The target is a protein disulfide-isomerase from Flavobacteriaceae, or possibly one domain of it. The binding site spans a tryptophan-bearing loop, the helix that follows it, and neighbouring loops, one rich in lysine and arginine.

Target sequence: MVGQMKKLLFITFCMLFGTLQAQLWQENFDAAVALANEEDKPIILVFSGSDWCAPCIRLKRKVFDSDDFKNYASSHYVLYNADFPRKKKNQLPADKLDSHKSLAEKYNPRGHFPLVVIMDKQESVLGITSYSPRNTTKEYISLLNDFLK

The starting design, a 94-residue minibinder: GNEVFMNKLAKGLSFDKLMKLISKVVNTIDDMVIAKTGIDDPELIALSYEEIAEDEWLITVEVSPRVFKSEKEAEEFEKELKEKIQKLYEEVKQ

Computed backbone of the complex, before any changes:
Amino acid sequence: MVGQMKKLLFITFCMLFGTLQAQLWQENFDAAVALANEEDKPIILVFSGSDWCAPCIRLKRKVFDSDDFKNYASSHYVLYNADFPRKKKNQLPADKLDSHKSLAEKYNPRGHFPLVVIMDKQESVLGITSYSPRNTTKEYISLLNDFLK
Amino acid sequence: GNEVFMNKLAKGLSFDKLMKLISKVVNTIDDMVIAKTGIDDPELIALSYEEIAEDEWLITVEVSPRVFKSEKEAEEFEKELKEKIQKLYEEVKQ
Repeated sequence: MVGQMKKLLFITFCMLFGTLQAQLWQENFDAAVALANEEDKPIILVFSGSDWCAPCIRLKRKVFDSDDFKNYASSHYVLYNADFPRKKKNQLPADKLDSHKSLAEKYNPRGHFPLVVIMDKQESVLGITSYSPRNTTKEYISLLNDFLK
Repeated sequence: GNEVFMNKLAKGLSFDKLMKLISKVVNTIDDMVIAKTGIDDPELIALSYEEIAEDEWLITVEVSPRVFKSEKEAEEFEKELKEKIQKLYEEVKQ
């Protein structure tokens, strides 16, 4: 009985870990920084308006949701989305919104949307870009990587 | 076609007031789209803004052609939306 319970607890733990395993986009910025240091990767910090910002929605649809971007990013970047939804039904918890406002004060003081900030694992800014609908996903990845050279 | 794509030139708005206006406009469009279609899909609407001069903003609104069954319906929606946005702008500017 004890051995069966130990195996059950292990299986349950693995299933819980698997269900919490890794979304490509980190749950908070501190987790993104920690992962960037652990894996020696740059951070891609995105400022978006997921429920109102036309070029943000297009960037997500065309680039971030694409298989090409997801496959490349999973092994090359740590991603965080500092979202600023405006619809009442999509309101963020106050502490999450406050953390996004603090990031914007630091990295997006002019309030541009979308803004994509490429930084190293020490949170130093390596580059800033937005979105052009003329870029393919692979061209967008190349643009991001140019800041890492 | 059946899409709504419109611009609003909003003068005399600080960034804070612009954000208030954006929030009100987004919720207004969302309510109008849900009332017409019964569909709550964030990809049906989109906004952007650009500062073209100090405290002067070009707001662009896009509503998917999937919301409308005809160009006439889209034109009627656009007319109603323009009137509501103007009223919201006046409220926020006060």

All structures and binding outcomes here are computed, not measured. Each step changes one binder residue and is compared with the working design, the best so far.

Step 1. The binder's Met19, in helix 1, rests against the target's Arg86. True or false: with Met19His, predicted binding falls below that of the working design?

Result: True, it is predicted to bind less well, and no reliable bound arrangement emerges. A rigid ring may fit beside Arg86 less easily than flexible methionine.

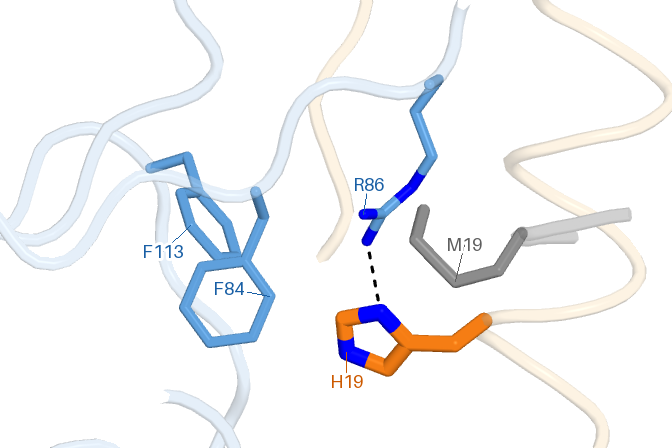
Met19His near the target's Phe84, Arg86 and Phe113, with the old side chain gray, the new one orange and target residues blue. These views use one predicted model apiece and draw its polar contacts as dashes; a bond that most other predictions lack is treated as absent in the text.

Step 2. Glu43, in a binder loop, forms a salt bridge with the target's Arg61. If Glu43Ile went into the binder, would the modelled complex be more or less stable?

Result: Less stable, with the binder's placement uncertain. Isoleucine cannot pair with arginine's charge, which probably explains the loss.

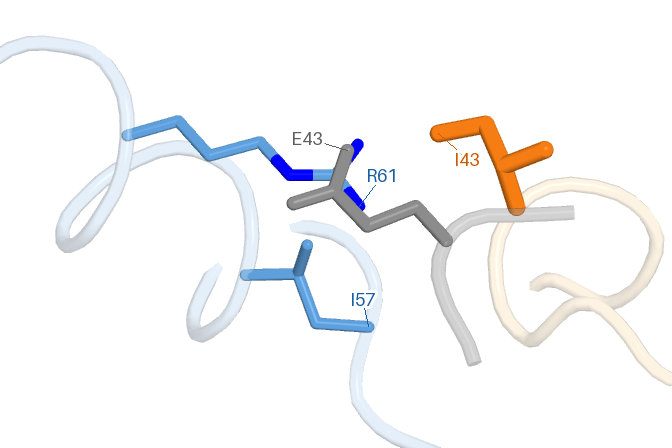
Glu43Ile beside the target's Ile57 and Arg61.

Step 3. On binder strand 3, Glu62 makes a salt bridge with the target's Arg58. Does Glu62Ile enhance predicted binding?

Result: No, it reduces predicted binding and yields no dependable complex. Again, an arginine likely suffers from losing its acidic partner.

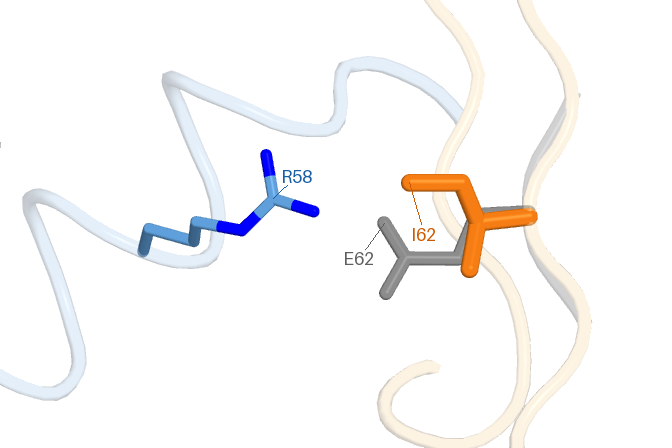
Glu62Ile overlaid on the earlier design's pose, with the target's Arg58.

Step 4. The binder's loop residue Pro42 only grazes the target's Ile57 and Lys87. Is Pro42Asp predicted to bind more tightly or more loosely than the working design?

Result: More tightly, by prediction. Asp42 forms salt bridges with the target's Lys87 and Lys89, hydrogen-bonds to Asn90 and lies against Asp51. Its negative charge seems well suited to this lysine-rich loop. Pro42Asp joins the working design.

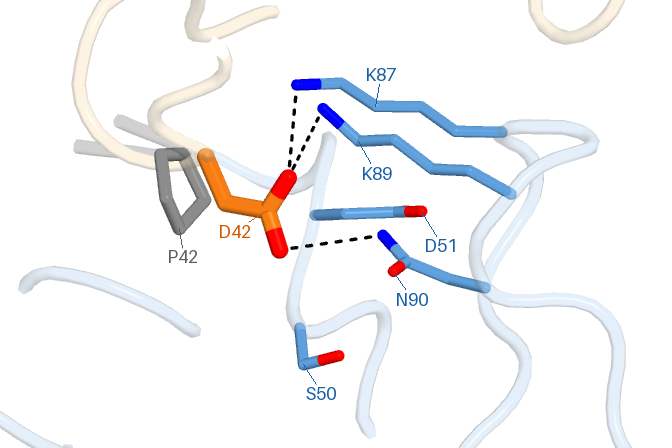
Pro42Asp among the target's Ser50, Asp51, Lys87, Lys89 and Asn90.

Step 5. Asn27, in binder helix 1, hydrogen-bonds to the backbone of the target's Arg86 and Lys88 and leans on Lys88. True or false: Asn27Ser weakens predicted binding?

Result: True, predicted binding is weaker. Ser27 keeps no consistent contact with the target, probably because it is too short to reach that backbone.

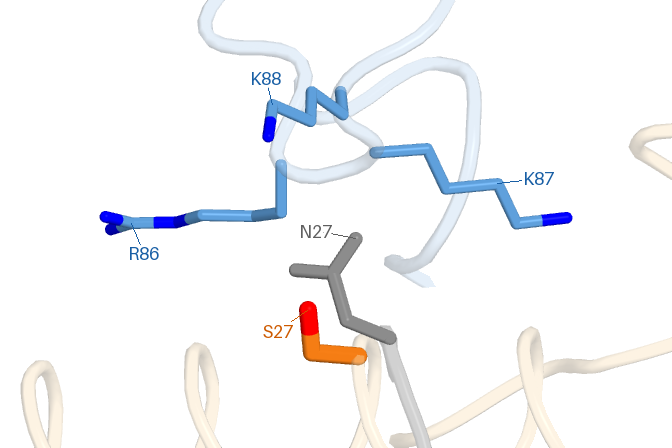
Asn27Ser facing the target's Arg86, Lys87 and Lys88.

Step 6. Ala46, on binder strand 2, sits against the target's Ala54. Would Ala46Val make the modelled complex more or less stable?

Result: Less stable. Val46 still meets Ala54, and the binder's Glu43 gains contact with the target's Ile57, so the contacts do not explain the decline. Space may be tight for a branched side chain.

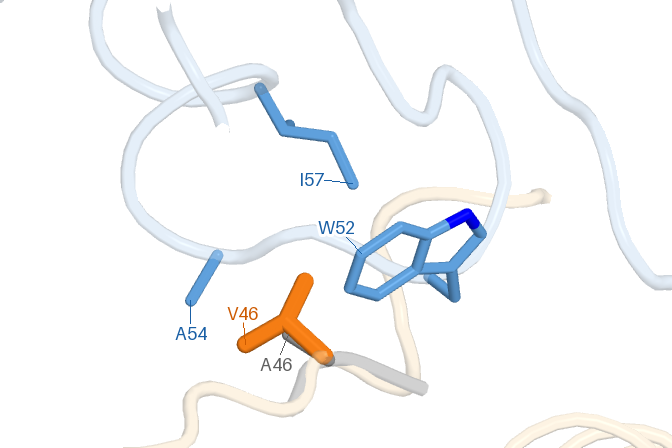
Ala46Val near the target's Trp52, Ala54 and Ile57.

Step 7. The backbone of Leu47, on binder strand 2, hydrogen-bonds to the backbone of the target's Trp52 and Ala54. Does Leu47Phe enhance predicted binding?

Result: No, predicted binding is about the same. Phe47 keeps the backbone bonds and packs against Trp52, while the binder's Met19 reaches Trp52 and its Glu43 reaches Ile57. These additions bring no clear gain, so Leu47 stays.

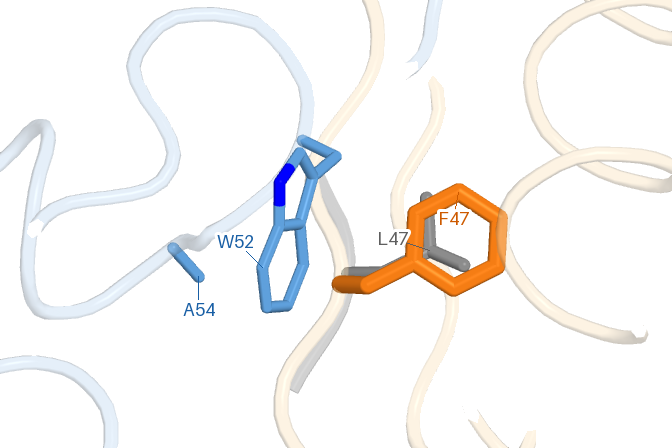
Leu47Phe with the target's Trp52 and Ala54.

Step 8. At the same backbone-bonded position, is Leu47Asp predicted to bind more tightly or more loosely?

Result: Far more loosely, and the prediction settles on no trustworthy arrangement. Aspartate is a poor strand former, and its charge is probably unwelcome near the target's Trp52 and Asp51.

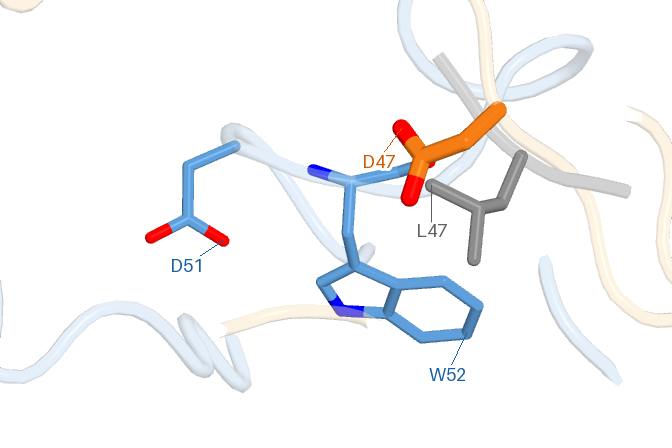
Leu47Asp overlaid on the earlier design's pose, with the target's Asp51 and Trp52.

Step 9. Val26, in binder helix 1, nestles against the target's Trp52 and Lys87. True or false: with Val26Glu, predicted binding drops?

Result: True, predicted binding drops sharply, leaving no well-defined complex. Although lysine is nearby, burying a carboxylate against tryptophan likely costs more than any charge pairing could repay.

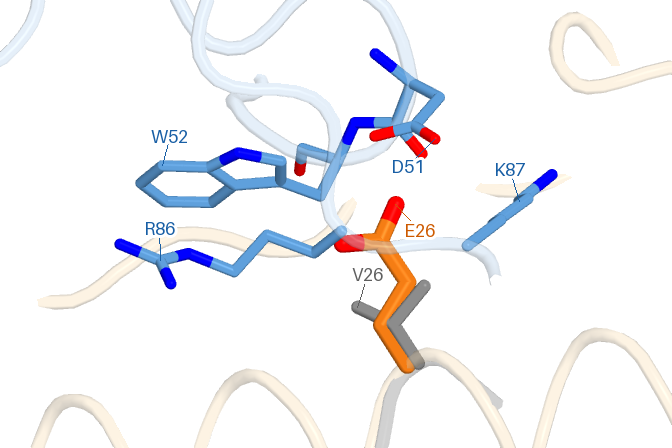
Val26Glu overlaid on the earlier design's pose, with the target's Asp51, Trp52, Arg86 and Lys87.

Step 10. The binder's Met19 still rests on the target's Arg86. If Met19Asn went in, would the modelled complex be more or less stable?

Result: Much more stable. Asn19 hydrogen-bonds to Arg86, including through a backbone link. The binder's Ile22 and Val26 now pack against Arg86 as Ser23 ceases to, and its Ile45 meets Lys87. A compact amide apparently offers a geometry that neither methionine nor histidine supplies. Met19Asn is carried forward alongside Pro42Asp.

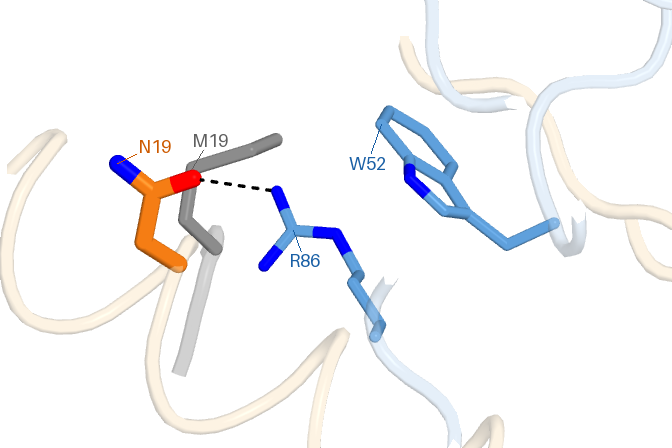
Met19Asn beside the target's Trp52 and Arg86.

Step 11. Asp30, in binder helix 1, lies against the target's Lys87 and forms a salt bridge with it. Does Asp30Glu enhance predicted binding?

Result: No, it greatly reduces predicted binding. Glu30 packs and forms salt bridges with both Lys87 and Lys89, so the contacts do not account for the loss. Side-chain length may matter here as well as charge.

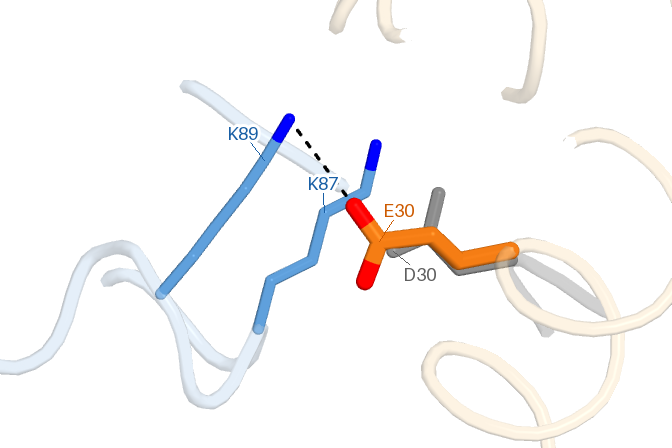
Asp30Glu with the target's Lys87 and Lys89.

Step 12. The binder's Glu62 remains paired with the target's Arg58. Is Glu62Arg predicted to bind more tightly or more loosely?

Result: More loosely, by prediction. Arg62 has no lasting contact with the target. As with isoleucine, the missing salt bridge is the likely cause, and like charges may also repel.

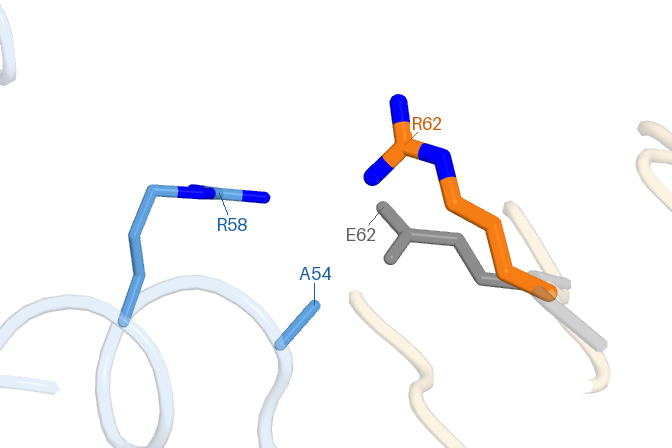
Glu62Arg near the target's Ala54 and Arg58.

Step 13. The binder's Asp42 forms salt bridges with the target's Lys87 and Lys89 and a hydrogen bond with Asn90. True or false: Asp42Ser lowers predicted binding?

Result: True, predicted binding is far weaker. Ser42 merely lies against the target's Asp51. Elsewhere, the binder's Leu47 gains packing with Trp52, but its Glu62 loses the bridge to Arg58. This suggests that the gain in step 4 came from the charge, rather than simply from removing proline.

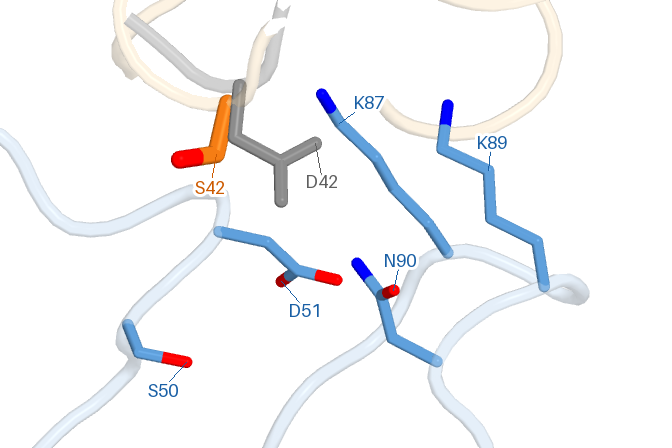
Asp42Ser among the target's Ser50, Asp51, Lys87, Lys89 and Asn90.

Step 14. The binder's Leu47 holds the target's Trp52 and Ala54 backbone to backbone. Would Leu47Trp make the modelled complex more or less stable?

Result: About equally stable. Trp47 retains those bonds and packs against Trp52. The binder's Glu43 gains contact with Ile57, while its Asn27 and Ile45 stop packing against Lys88 and Lys87, respectively. Gains and losses may cancel, and Leu47 stays.

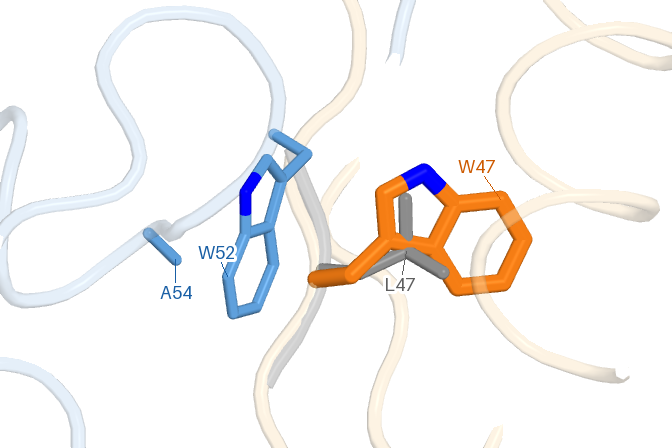
Leu47Trp with the target's Trp52 and Ala54.

Step 15. With Leu47 still making those backbone bonds, does Leu47Gln enhance predicted binding?

Result: No, it reduces predicted binding greatly, and the bound position becomes uncertain. Glutamine is neutral, so together with the aspartate result this suggests that polarity itself is unwelcome beside the target's Trp52.

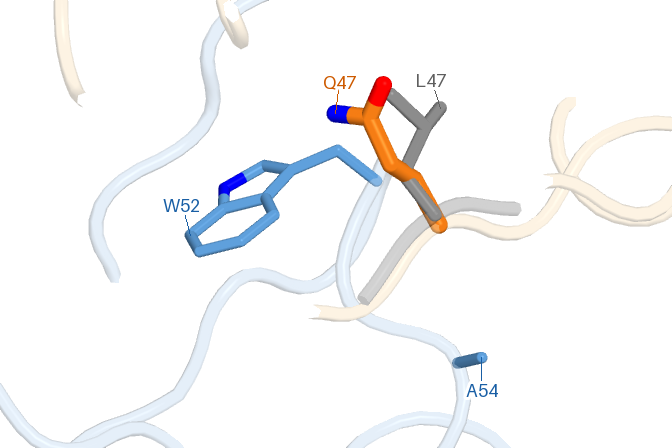
Leu47Gln near the target's Trp52 and Ala54.

Step 16. Ile45, on binder strand 2, presses against the target's Lys87. Is Ile45Gly predicted to bind more tightly or more loosely?

Result: More tightly, by prediction. Gly45 makes no persistent target contact, but the binder's Asp30 gains a salt bridge with Lys89, and its Glu43 packs against Ile57 and bridges to Arg61. Less bulk or more backbone freedom may let these acids settle into place. Ile45Gly enters the working design.

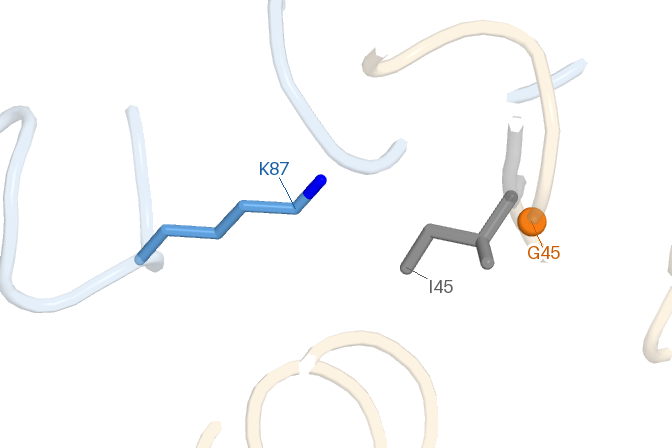
Ile45Gly beside the target's Lys87.

Step 17. The binder's Leu47 now packs against the target's Trp52, besides making its backbone bonds to Trp52 and Ala54. True or false: in this working design, Leu47Phe weakens predicted binding?

Result: True, predicted binding is much weaker, although Phe47 keeps the same contacts, which leave the drop unexplained. The same change made little difference in step 7, before Asn19 and Gly45 arrived, so tolerance for a ring seems to depend on the surrounding design.

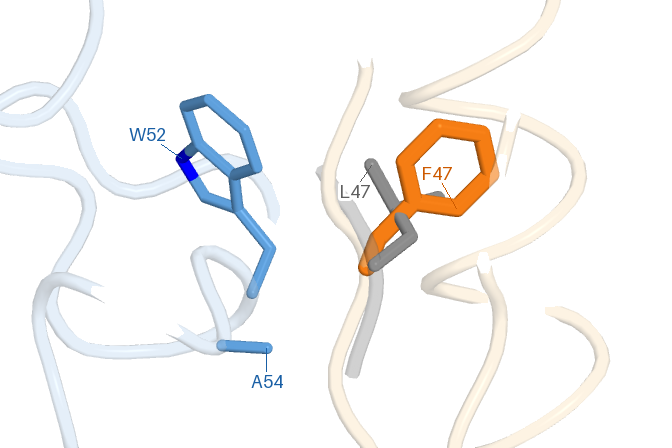
Leu47Phe beside the target's Trp52 and Ala54.

Step 18. Ile22, in binder helix 1, lies against the target's Arg86. If Ile22Glu went in, would the modelled complex be more or less stable?

Result: Much less stable. Glu22 keeps the packing and adds a salt bridge with Arg86, but the binder's Asn19 loses its backbone hydrogen bond to that arginine and Val26 no longer touches it. The new charge pair probably disturbs a better arrangement.

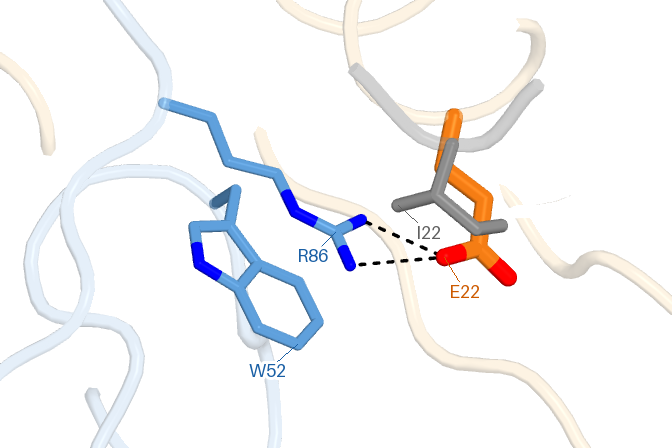
Ile22Glu near the target's Trp52 and Arg86.

The best design overall carries Met19Asn, Pro42Asp and Ile45Gly. It is predicted to bind far better than the starting design, with a confidently modelled interface.

Final sequence: GNEVFMNKLAKGLSFDKLNKLISKVVNTIDDMVIAKTGIDDDELGALSYEEIAEDEWLITVEVSPRVFKSEKEAEEFEKELKEKIQKLYEEVKQ

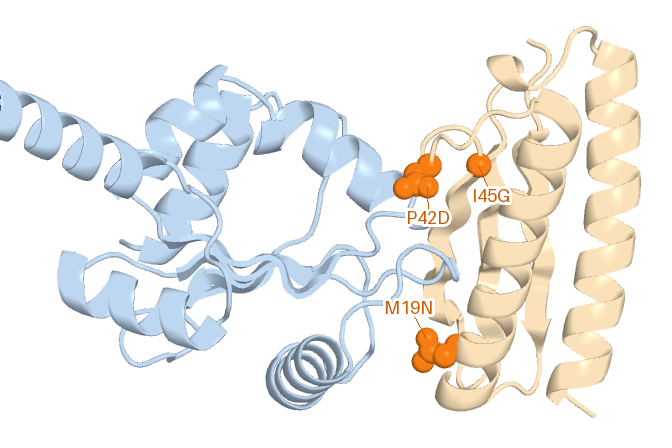
The whole final complex, with the target pale blue, the binder pale orange and side chains that differ from the start as orange spheres.

For this target, the predictions favor a nonpolar centre bordered by well-placed acids. Around the target's Trp52, they favor valine at binder position 26 and leucine at 47, whose backbone bonds to Trp52 and Ala54, with small alanine at 46. The binder's Phe15, Ser48 and Tyr49 also contact the target, but go untested.

Along the target's basic loop, the predictions favor asparagine at binder position 19 and isoleucine at 22 for Arg86, asparagine at 27 for the loop's backbone, and aspartate at 30 and 42 for Lys87 and Lys89, assisted by the untested Asp40. Glutamates at 43 and 62 suit the target's Arg61 and Arg58, and glycine at 45 seems to help neighbouring acids engage.

The predictions disfavor polar side chains at 47, extra bulk at 46, histidine at 19, shortening Asn27, lengthening Asp30 and removing the acid at 42, 43 or 62. Rings at 47 bring no predicted gain and can cost a great deal. Glutamate at 22 or 26 is also to be avoided, however close a positive charge lies.